Designing a minibinder against a Verrucomicrobiota N-acetyltransferase

This site on an N-acetyltransferase from a Verrucomicrobiota bacterium posed a problem of mixed chemistry. Exposed hydrophobic side chains lay among threonines and beside a strongly acidic turn, so a binder had to cover nonpolar surface without burying polar groups unpartnered. All structures and binding outcomes here came from computation, with no experimental measurement behind them.

Target sequence: MRCDYCRQFPQTKRRLRISRARLCDCAVKRSRLRFVGIGNDGEPKVAIGQLSETAREVCEKTATLYQTTDSFAPWIGYLAIEDGVVVGTCAFRSPPRNCEVEIAYFTFPEFEGRGFATEMARHLIQIVKDTEPGTRIFAFTLPEKNASSRVLQKLGFRFAGETRDEDELVVWRWG

Starting binder, 80 residues: MSAIEQFKNRQVRHLLSFVMFLARQFDDERLARAARRVINGGLSDEEALRVLRRHLREFLRESPDAQTVLAMYRMLVPPQ

Here is the predicted structure of the unmutated complex.
């Protein structure tokens, strides 16, 4: 079945015949993940049936971090949930400053390799677009080409250089 | 945690908390020993930072999960 947006747009010359990935992503695709904010008290804002020890620790540390960063919704941490199970977490490191905001995310090891990192990053990008579209988004990876750098490239990030962070870790910046 | 609160330097507190988190998540005795040395060793803030940074860098260099650990660091350790 073709979506209405696919019918309304002239097919590009090659691959988007109505097709497929690009137009359907615009029109109908949704993340298979549900995202639940982490509250100031270290509890998910909506009850979750299973909360692993790791997810609980993430929630607690995230709530503590809010006190240091003065974070407020939507510039907070989120749990990523598939079918009632927390598979990963994503967050803004702080609210935007100087027209920039850092994102970070990780998939819990037992759920890696299923595209969840891309979906988590996309969720955060969409929040920025919906809330403060003029804000630039950046992320850090290890200084090597790997799955993490490929996720960022796929999402349209550009390599912006190698640097050291405040604890002298060598990282690649993407913006 | 109260052991972490003994440090007035915020950077020490945050990095110690993170190293303790990693020690638990990866069941890593070297990180656990580093955290205990910082908590119990009478170190200055500068000495504590040096120990914590060195062990974090070594862990990142040696770990098969280094990218995940960096992401955890960026998420859970606040900016200065």
């Amino acid at each position: 079945m073709r979506c209405d947006y696919c019918r309304q747009f002239p097919q590009t010359k090659r691959r988007l015949r109505i097709s497929r990935a690009r137009l359907c992503d615009c029109a109908v695709k949704r993340s298979r993940l549900r995202f639940v904010g982490i509250g100031n008290d270290g509890e998910p804002k909506v009850a979750i049936g299973q909360l692993s020890e790791t997810a609980r620790e993430v929630c607690e540390k995230t709530a503590t971090l809010y006190q240091t960063t003065d974070s407020f919704a939507p510039w907070i941490g989120y749990l990523a949930i598939e079918d009632g199970v927390v598979v990963g977490t994503c967050a803004f490191r702080s609210p935007p400053r100087n027209c920039e905001v850092e994102i970070a995310y990780f998939t819990f090891p037992e759920f890696e390799g299923r595209g969840f990192a891309t979906e988590m990053a996309r969720h955060l990008i969409q929040i920025v677009k919906d809330t403060e579209p003029g804000t630039r988004i950046f992320a850090f990876t290890l200084p090597e080409k790997n799955a993490s750098s490929r996720v960022l490239q796929k999402l349209g990030f550009r390599f912006a250089g190698e640097t050291r962070d405040e604890d002298e870790l060598v990282v690649w910046r993407w913006g | 945690m109260s052991a972490i609160e003994q440090f007035k330097n915020r950077q020490v507190r945050h990095l110690l908390s993170f190293v303790m988190f990693l020690a638990r998540q990866f069941d890593d005795e070297r990180l656990a020993r580093a955290a205990r040395r910082v908590i119990n060793g009478g170190l200055s803030d500068e000495e504590a930072l040096r120990v914590l940074r060195r062990h974090l860098r070594e862990f990142l260099r040696e770990s098969p999960d280094a990218q995940t650990v960096l992401a955890m660091y960026r998420m859970l350790v606040p900016p200065q």

Residues below belong to the binder unless marked as the target's. Initially, helix 1 lay along the target helix bearing E57 and K61, and helix 3 met the target's acidic turn, D165 to E168. Helix 4 crossed the target's strands and led into a short tail. This was the first working design.

1. With L56E and P78I, predicted binding weakened sharply. L56 in helix 3 had packed against target L169, and P78 in the tail against target L65 and T68. Neither replacement kept a steady contact, and the binder shifted. A carboxylate probably suited neither the target's leucine nor its acidic neighbours, although losing the rigid proline may also have mattered. The working design was unchanged.

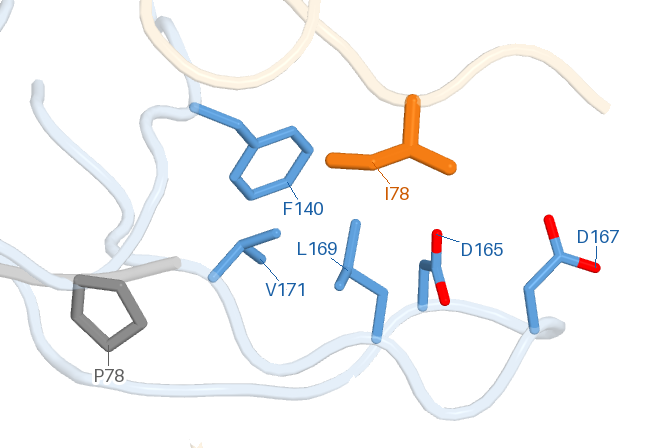
P78I with target F140, D165, D167, L169 and V171, the old binder overlaid on the new pose (old side chain gray, new orange, target blue). The close-ups each come from a single predicted structure, whose polar contacts are dashed; a bond that most other predictions lack is treated as absent in the text.

2. The A66I/L70M variant's affinity probably sank far below the working design's. In helix 4, I66 pressed against target L142, which alanine had only grazed. M70 added target F140 and L169 to leucine's partners, target T141, L142 and V171. However, L56 lost target L169 and R53 lost its hydrogen bond to the target E166 backbone, so the new packing may have displaced helix 3.

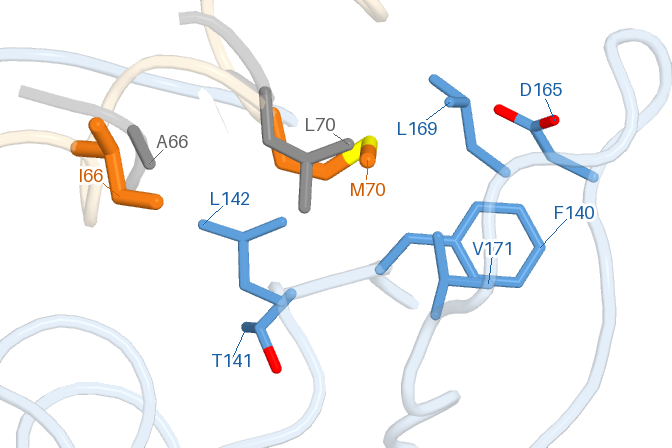
L70M and A66I with target F140, T141, L142, L169 and V171.

3. The predicted effect of M75Q and L76M on affinity was beneficial. At the end of helix 4, M75 had lain across target strand residues including T89, A91 and F106. Q75 covered less but hydrogen-bonded to target T62 and T89, plausibly satisfying their hydroxyls. M76 kept leucine's contact with target K61 and also reached target V58 and F106. Both changes entered the working design, their separate contributions unknown.

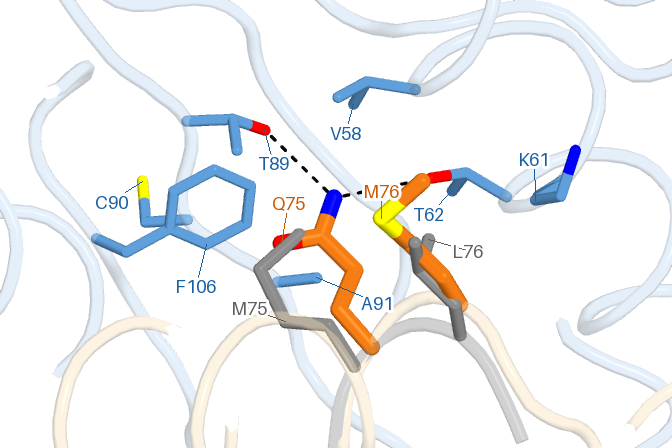
M75Q and L76M with target V58, K61, T62, T89, A91 and F106.

4. Modelled binding by the R10V/L56F variant resembled that of the working design. V10 in helix 1 settled against target T68, which arginine had hardly reached. F56 covered target L169 as leucine had, suggesting room for a larger hydrophobic group. Neither change was kept.

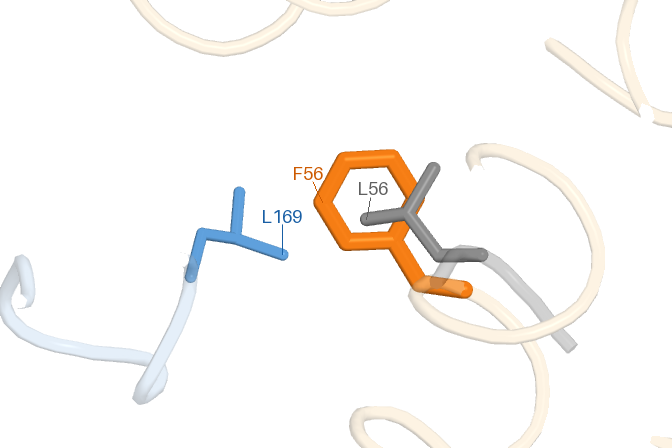
L56F with target L169.

5. With Q11H and Q25E, predicted binding improved. Both positions lay in helix 1 and kept their hydrogen bonds, H11 to target D167 and E25 to target T54, while each now also packed against its partner. R53 gained a salt bridge to target E168. Closer seating of existing polar pairs may explain the gain, and both changes were carried forward.

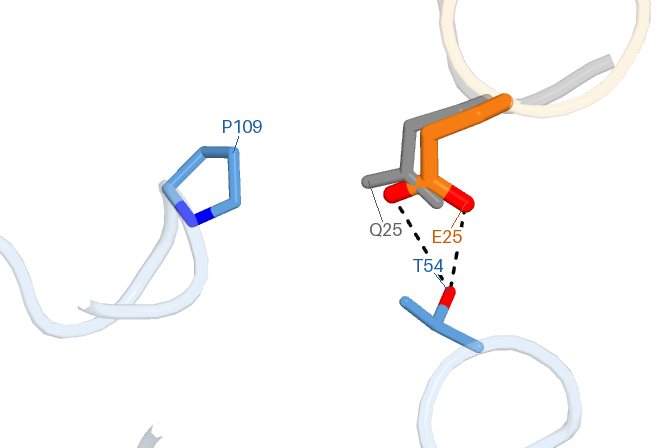
Q25E with target T54 and P109.

6. The F18Q/R53M variant's affinity probably fell well below the working design's. No reliable binding arrangement emerged. R53 in helix 3 had formed salt bridges with target D167 and E168 and a hydrogen bond to the target E166 backbone, which methionine could not replace. F18 in helix 1 had only brushed target K61 but may have supported the binder's fold.

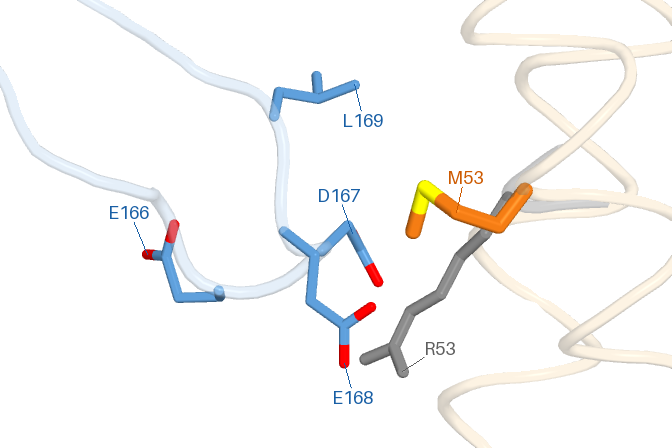
R53M with target E166, D167, E168 and L169, the variant overlaid on the earlier pose.

7. The expected effect of R10K and M72I on affinity was detrimental. K10 made no lasting contact, while I72 in helix 4 still met target F106. Nearby, A71 lost target F106 and the binder's T68 lost its hydrogen bond to target E112. The branched isoleucine may have unsettled this stretch of helix.

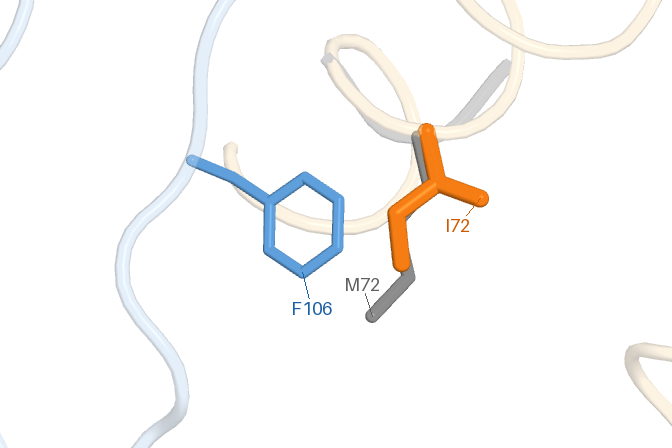
M72I with target F106.

8. Predicted binding by the F18L/L70V variant trailed that of the working design by a wide margin. L18 lost phenylalanine's slight touch on target K61. The shorter V70 kept target T141 and L142 but no longer reached target V171, and R53 and R74 each lost a salt bridge. Underfilling at either position could have been responsible.

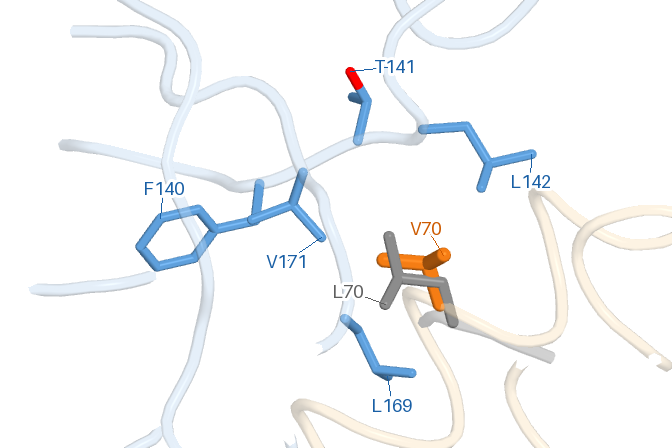
L70V with target F140, T141, L142, L169 and V171.

9. With L70Y and Q80L, computed binding held steady. Y70 retained leucine's partners, added target F140 and L169, and hydrogen-bonded to target D165. The terminal L80 rested against target E166, which glutamine had scarcely touched. Y73 meanwhile lost its packing on target D165 and L169, so the tyrosines seemed to trade contacts. The pair was not adopted.

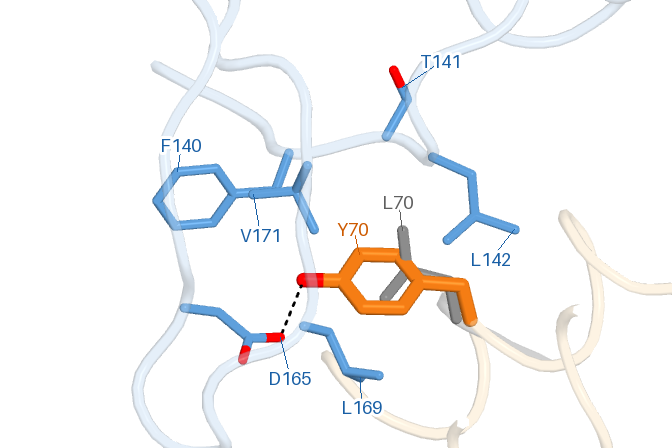
L70Y with target F140, T141, L142, D165, L169 and V171.

10. The L49R/M76R variant's affinity probably dropped far below the working design's. The model could not place it with confidence. M76 had rested on target V58 and K61, where arginine would bring positive charge against a valine and a lysine. L49 in helix 3 had only skimmed target D167, so a charge there may instead have disturbed the fold.

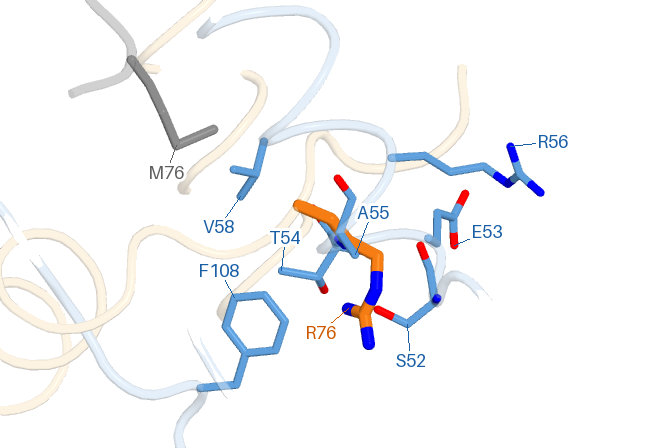
M76R with target T54, R56, V58 and F108, the variant overlaid on the earlier pose.

11. The predicted effect of R10Y and Y73T on affinity was strongly detrimental. Y73 in helix 4 had packed against target D165, D167 and L169 and hydrogen-bonded to target D167. T73 merely grazed target R93, and Y10 barely reached target T64. H11 also lost target D167. The hold on the acidic turn loosened, but neither change could be singled out.

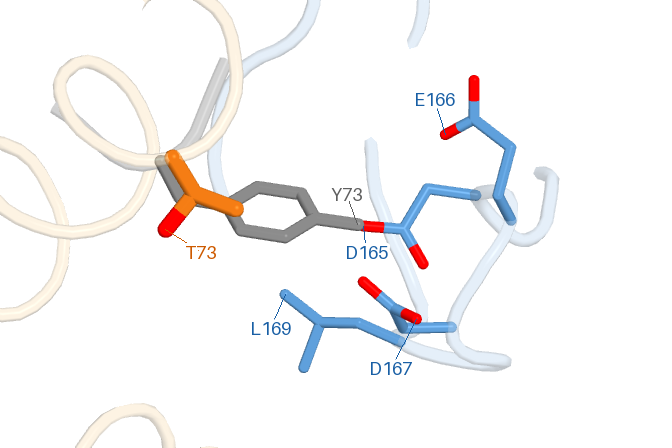
Y73T with target D165, E166, D167 and L169.

12. Modelled binding by the L56Q/A66I variant lagged far behind the working design's. No dependable pose was found. Glutamine removed a hydrophobic partner for target L169, while isoleucine added bulk beside target L142. The result echoed both L56E and the earlier A66I pairing, leaving either explanation open.

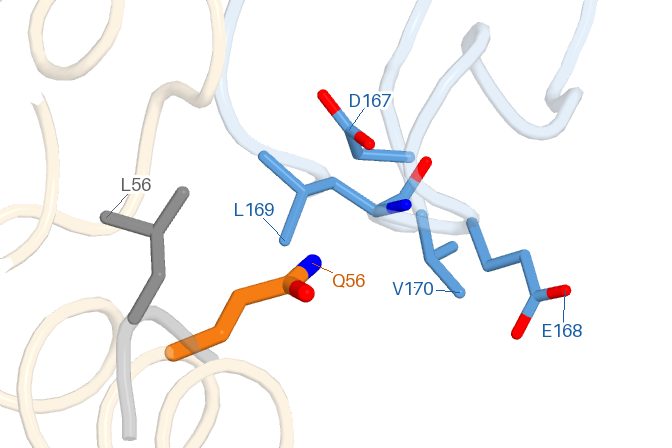
L56Q with target D167, E168, L169 and V170, the variant overlaid on the earlier pose.

13. With Y73W and M76Q, predicted binding weakened greatly. W73 kept the hydrogen bond to target D167 and the packing on target L169, but lost target D165. Q76 kept target K61 and lost target V58. The larger ring may have fitted poorly, or the polar amide may have been a poor substitute for methionine beside valine.

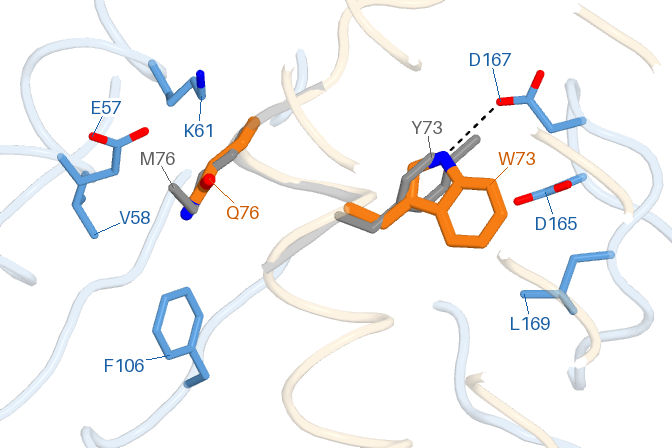
Y73W and M76Q with target V58, K61, D165, D167 and L169.

14. The P79Q/Q80R variant's affinity probably slipped below the working design's. P79 had held the tail against target T68 and T69, whereas Q79 lay against target E166. R80 only brushed target E166 and formed no salt bridge. P78 also lost target T64, consistent with a tail less well seated without the second proline.

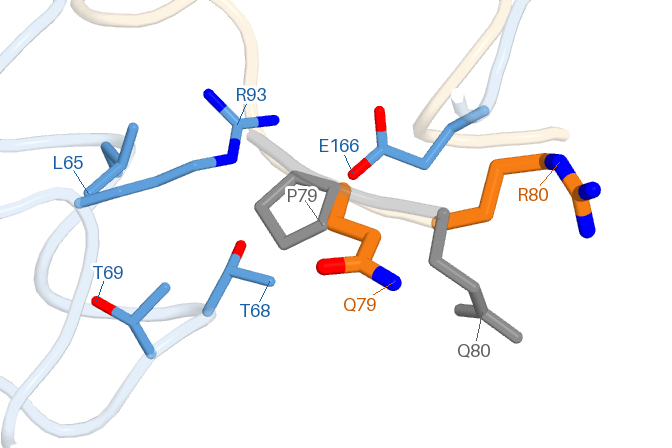
P79Q and Q80R with target L65, T68, T69, R93 and E166.

15. The expected effect of E25Y and V77P on affinity was unfavourable. Y25 packed against target T54, F106 and P109 but gave up the hydrogen bond to target T54. P77, at the start of the tail, touched target L65 and R93 but lost valine's backbone hydrogen bond to the latter. H11 also left target D167. The extra packing apparently did not repay these losses.

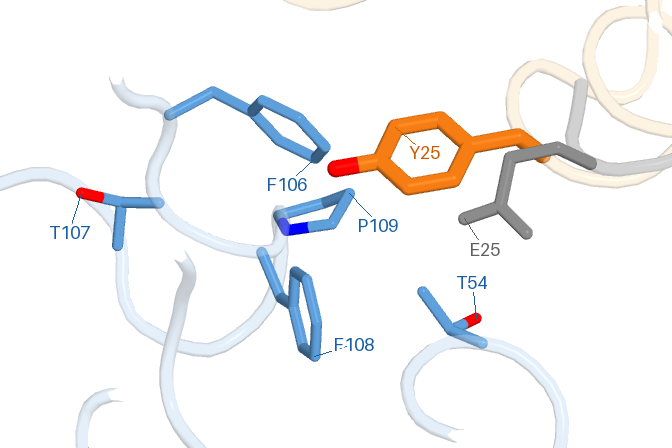
E25Y with target T54, F106 and P109.

16. Predicted binding by the L56F/Y73S variant was comparable to the working design's. F56 still covered target L169, but S73 abandoned all of tyrosine's contacts and only grazed target R93. The contacts did not explain why this was tolerated. Phenylalanine may have compensated, or the large loss in candidate 11 may have owed more to R10Y or to threonine itself. Neither change was retained.

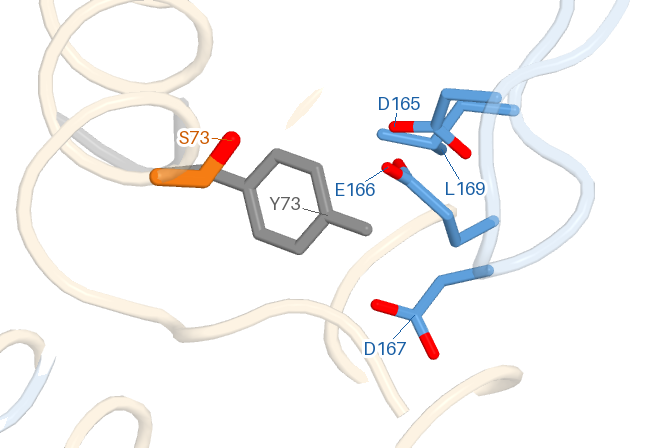
Y73S with target D165, E166, D167 and L169.

17. With D27R and R30K, computed binding stayed level. Position 27 in a loop and position 30 in helix 2 made no steady target contact before or after, which probably explained why even a charge reversal made little difference. The working design stood.

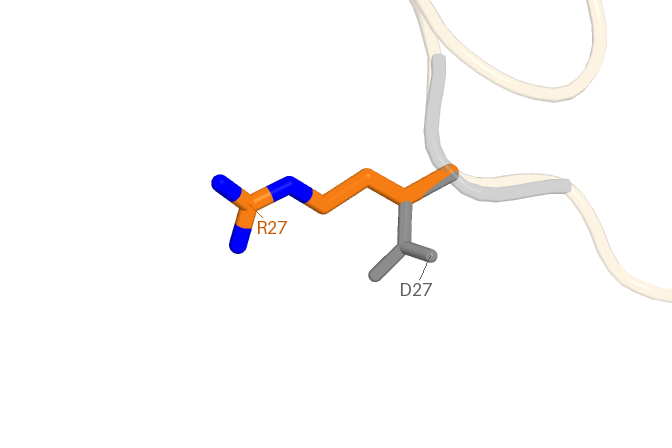
D27R, with no target residue close enough to draw.

18. The F18Q/P79V variant's affinity probably sank far below the working design's. No trustworthy pose emerged. Valine replaced the proline that had rested on target T68 and T69, and glutamine removed a large hydrophobic group from helix 1. Every replacement of F18 had accompanied a large predicted loss, hinting at a structural role, though none was tested alone.

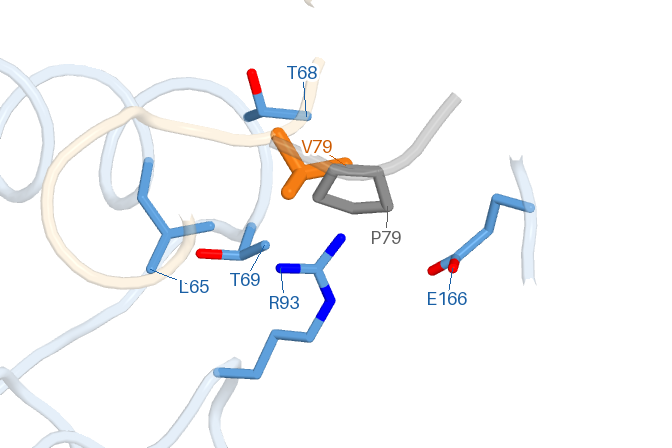
P79V with target L65, T68, T69, R93 and E166, the variant overlaid on the earlier pose.

The best design overall was candidate 5, carrying Q11H, Q25E, M75Q and L76M. Its modelled interface was confident, and it was predicted to bind better than the start.

Final sequence: MSAIEQFKNRHVRHLLSFVMFLAREFDDERLARAARRVINGGLSDEEALRVLRRHLREFLRESPDAQTVLAMYRQMVPPQ

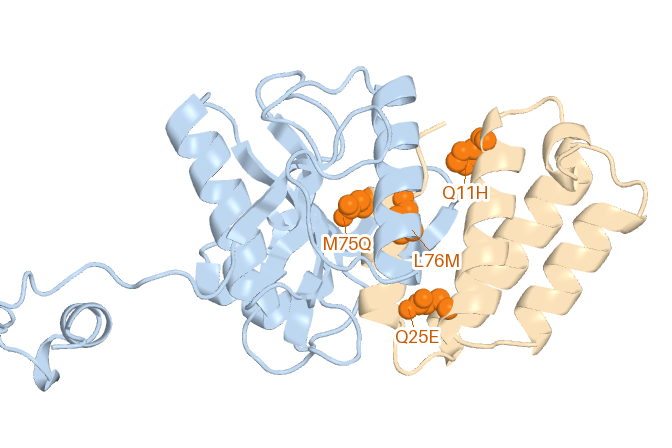
The final complex, with the target pale blue, the binder pale orange, and the Q11H, Q25E, M75Q and L76M side chains as orange spheres.

The predictions favored hydrophobic cover at the centre of the site: leucine or phenylalanine at 56 for target L169, leucine or tyrosine at 70 for target L142 and V171, M72 against target F106, and M76 against target V58. Around this they favored matched polar groups: Q75 among the target's threonines, E25 at target T54, and H11, R53 and R74 at the acidic turn. V77, P78 and P79 seated the tail, while Y73 made many contacts but proved replaceable in one setting.

Because changes came in pairs, the cautions remained inferences. The predictions argued against polar or charged side chains at 56 and 76, isoleucine at 66 or 72, methionine or valine at 70, and replacing F18, R53 or the tail prolines. They also did not favor added packing that came at the cost of existing hydrogen bonds and salt bridges.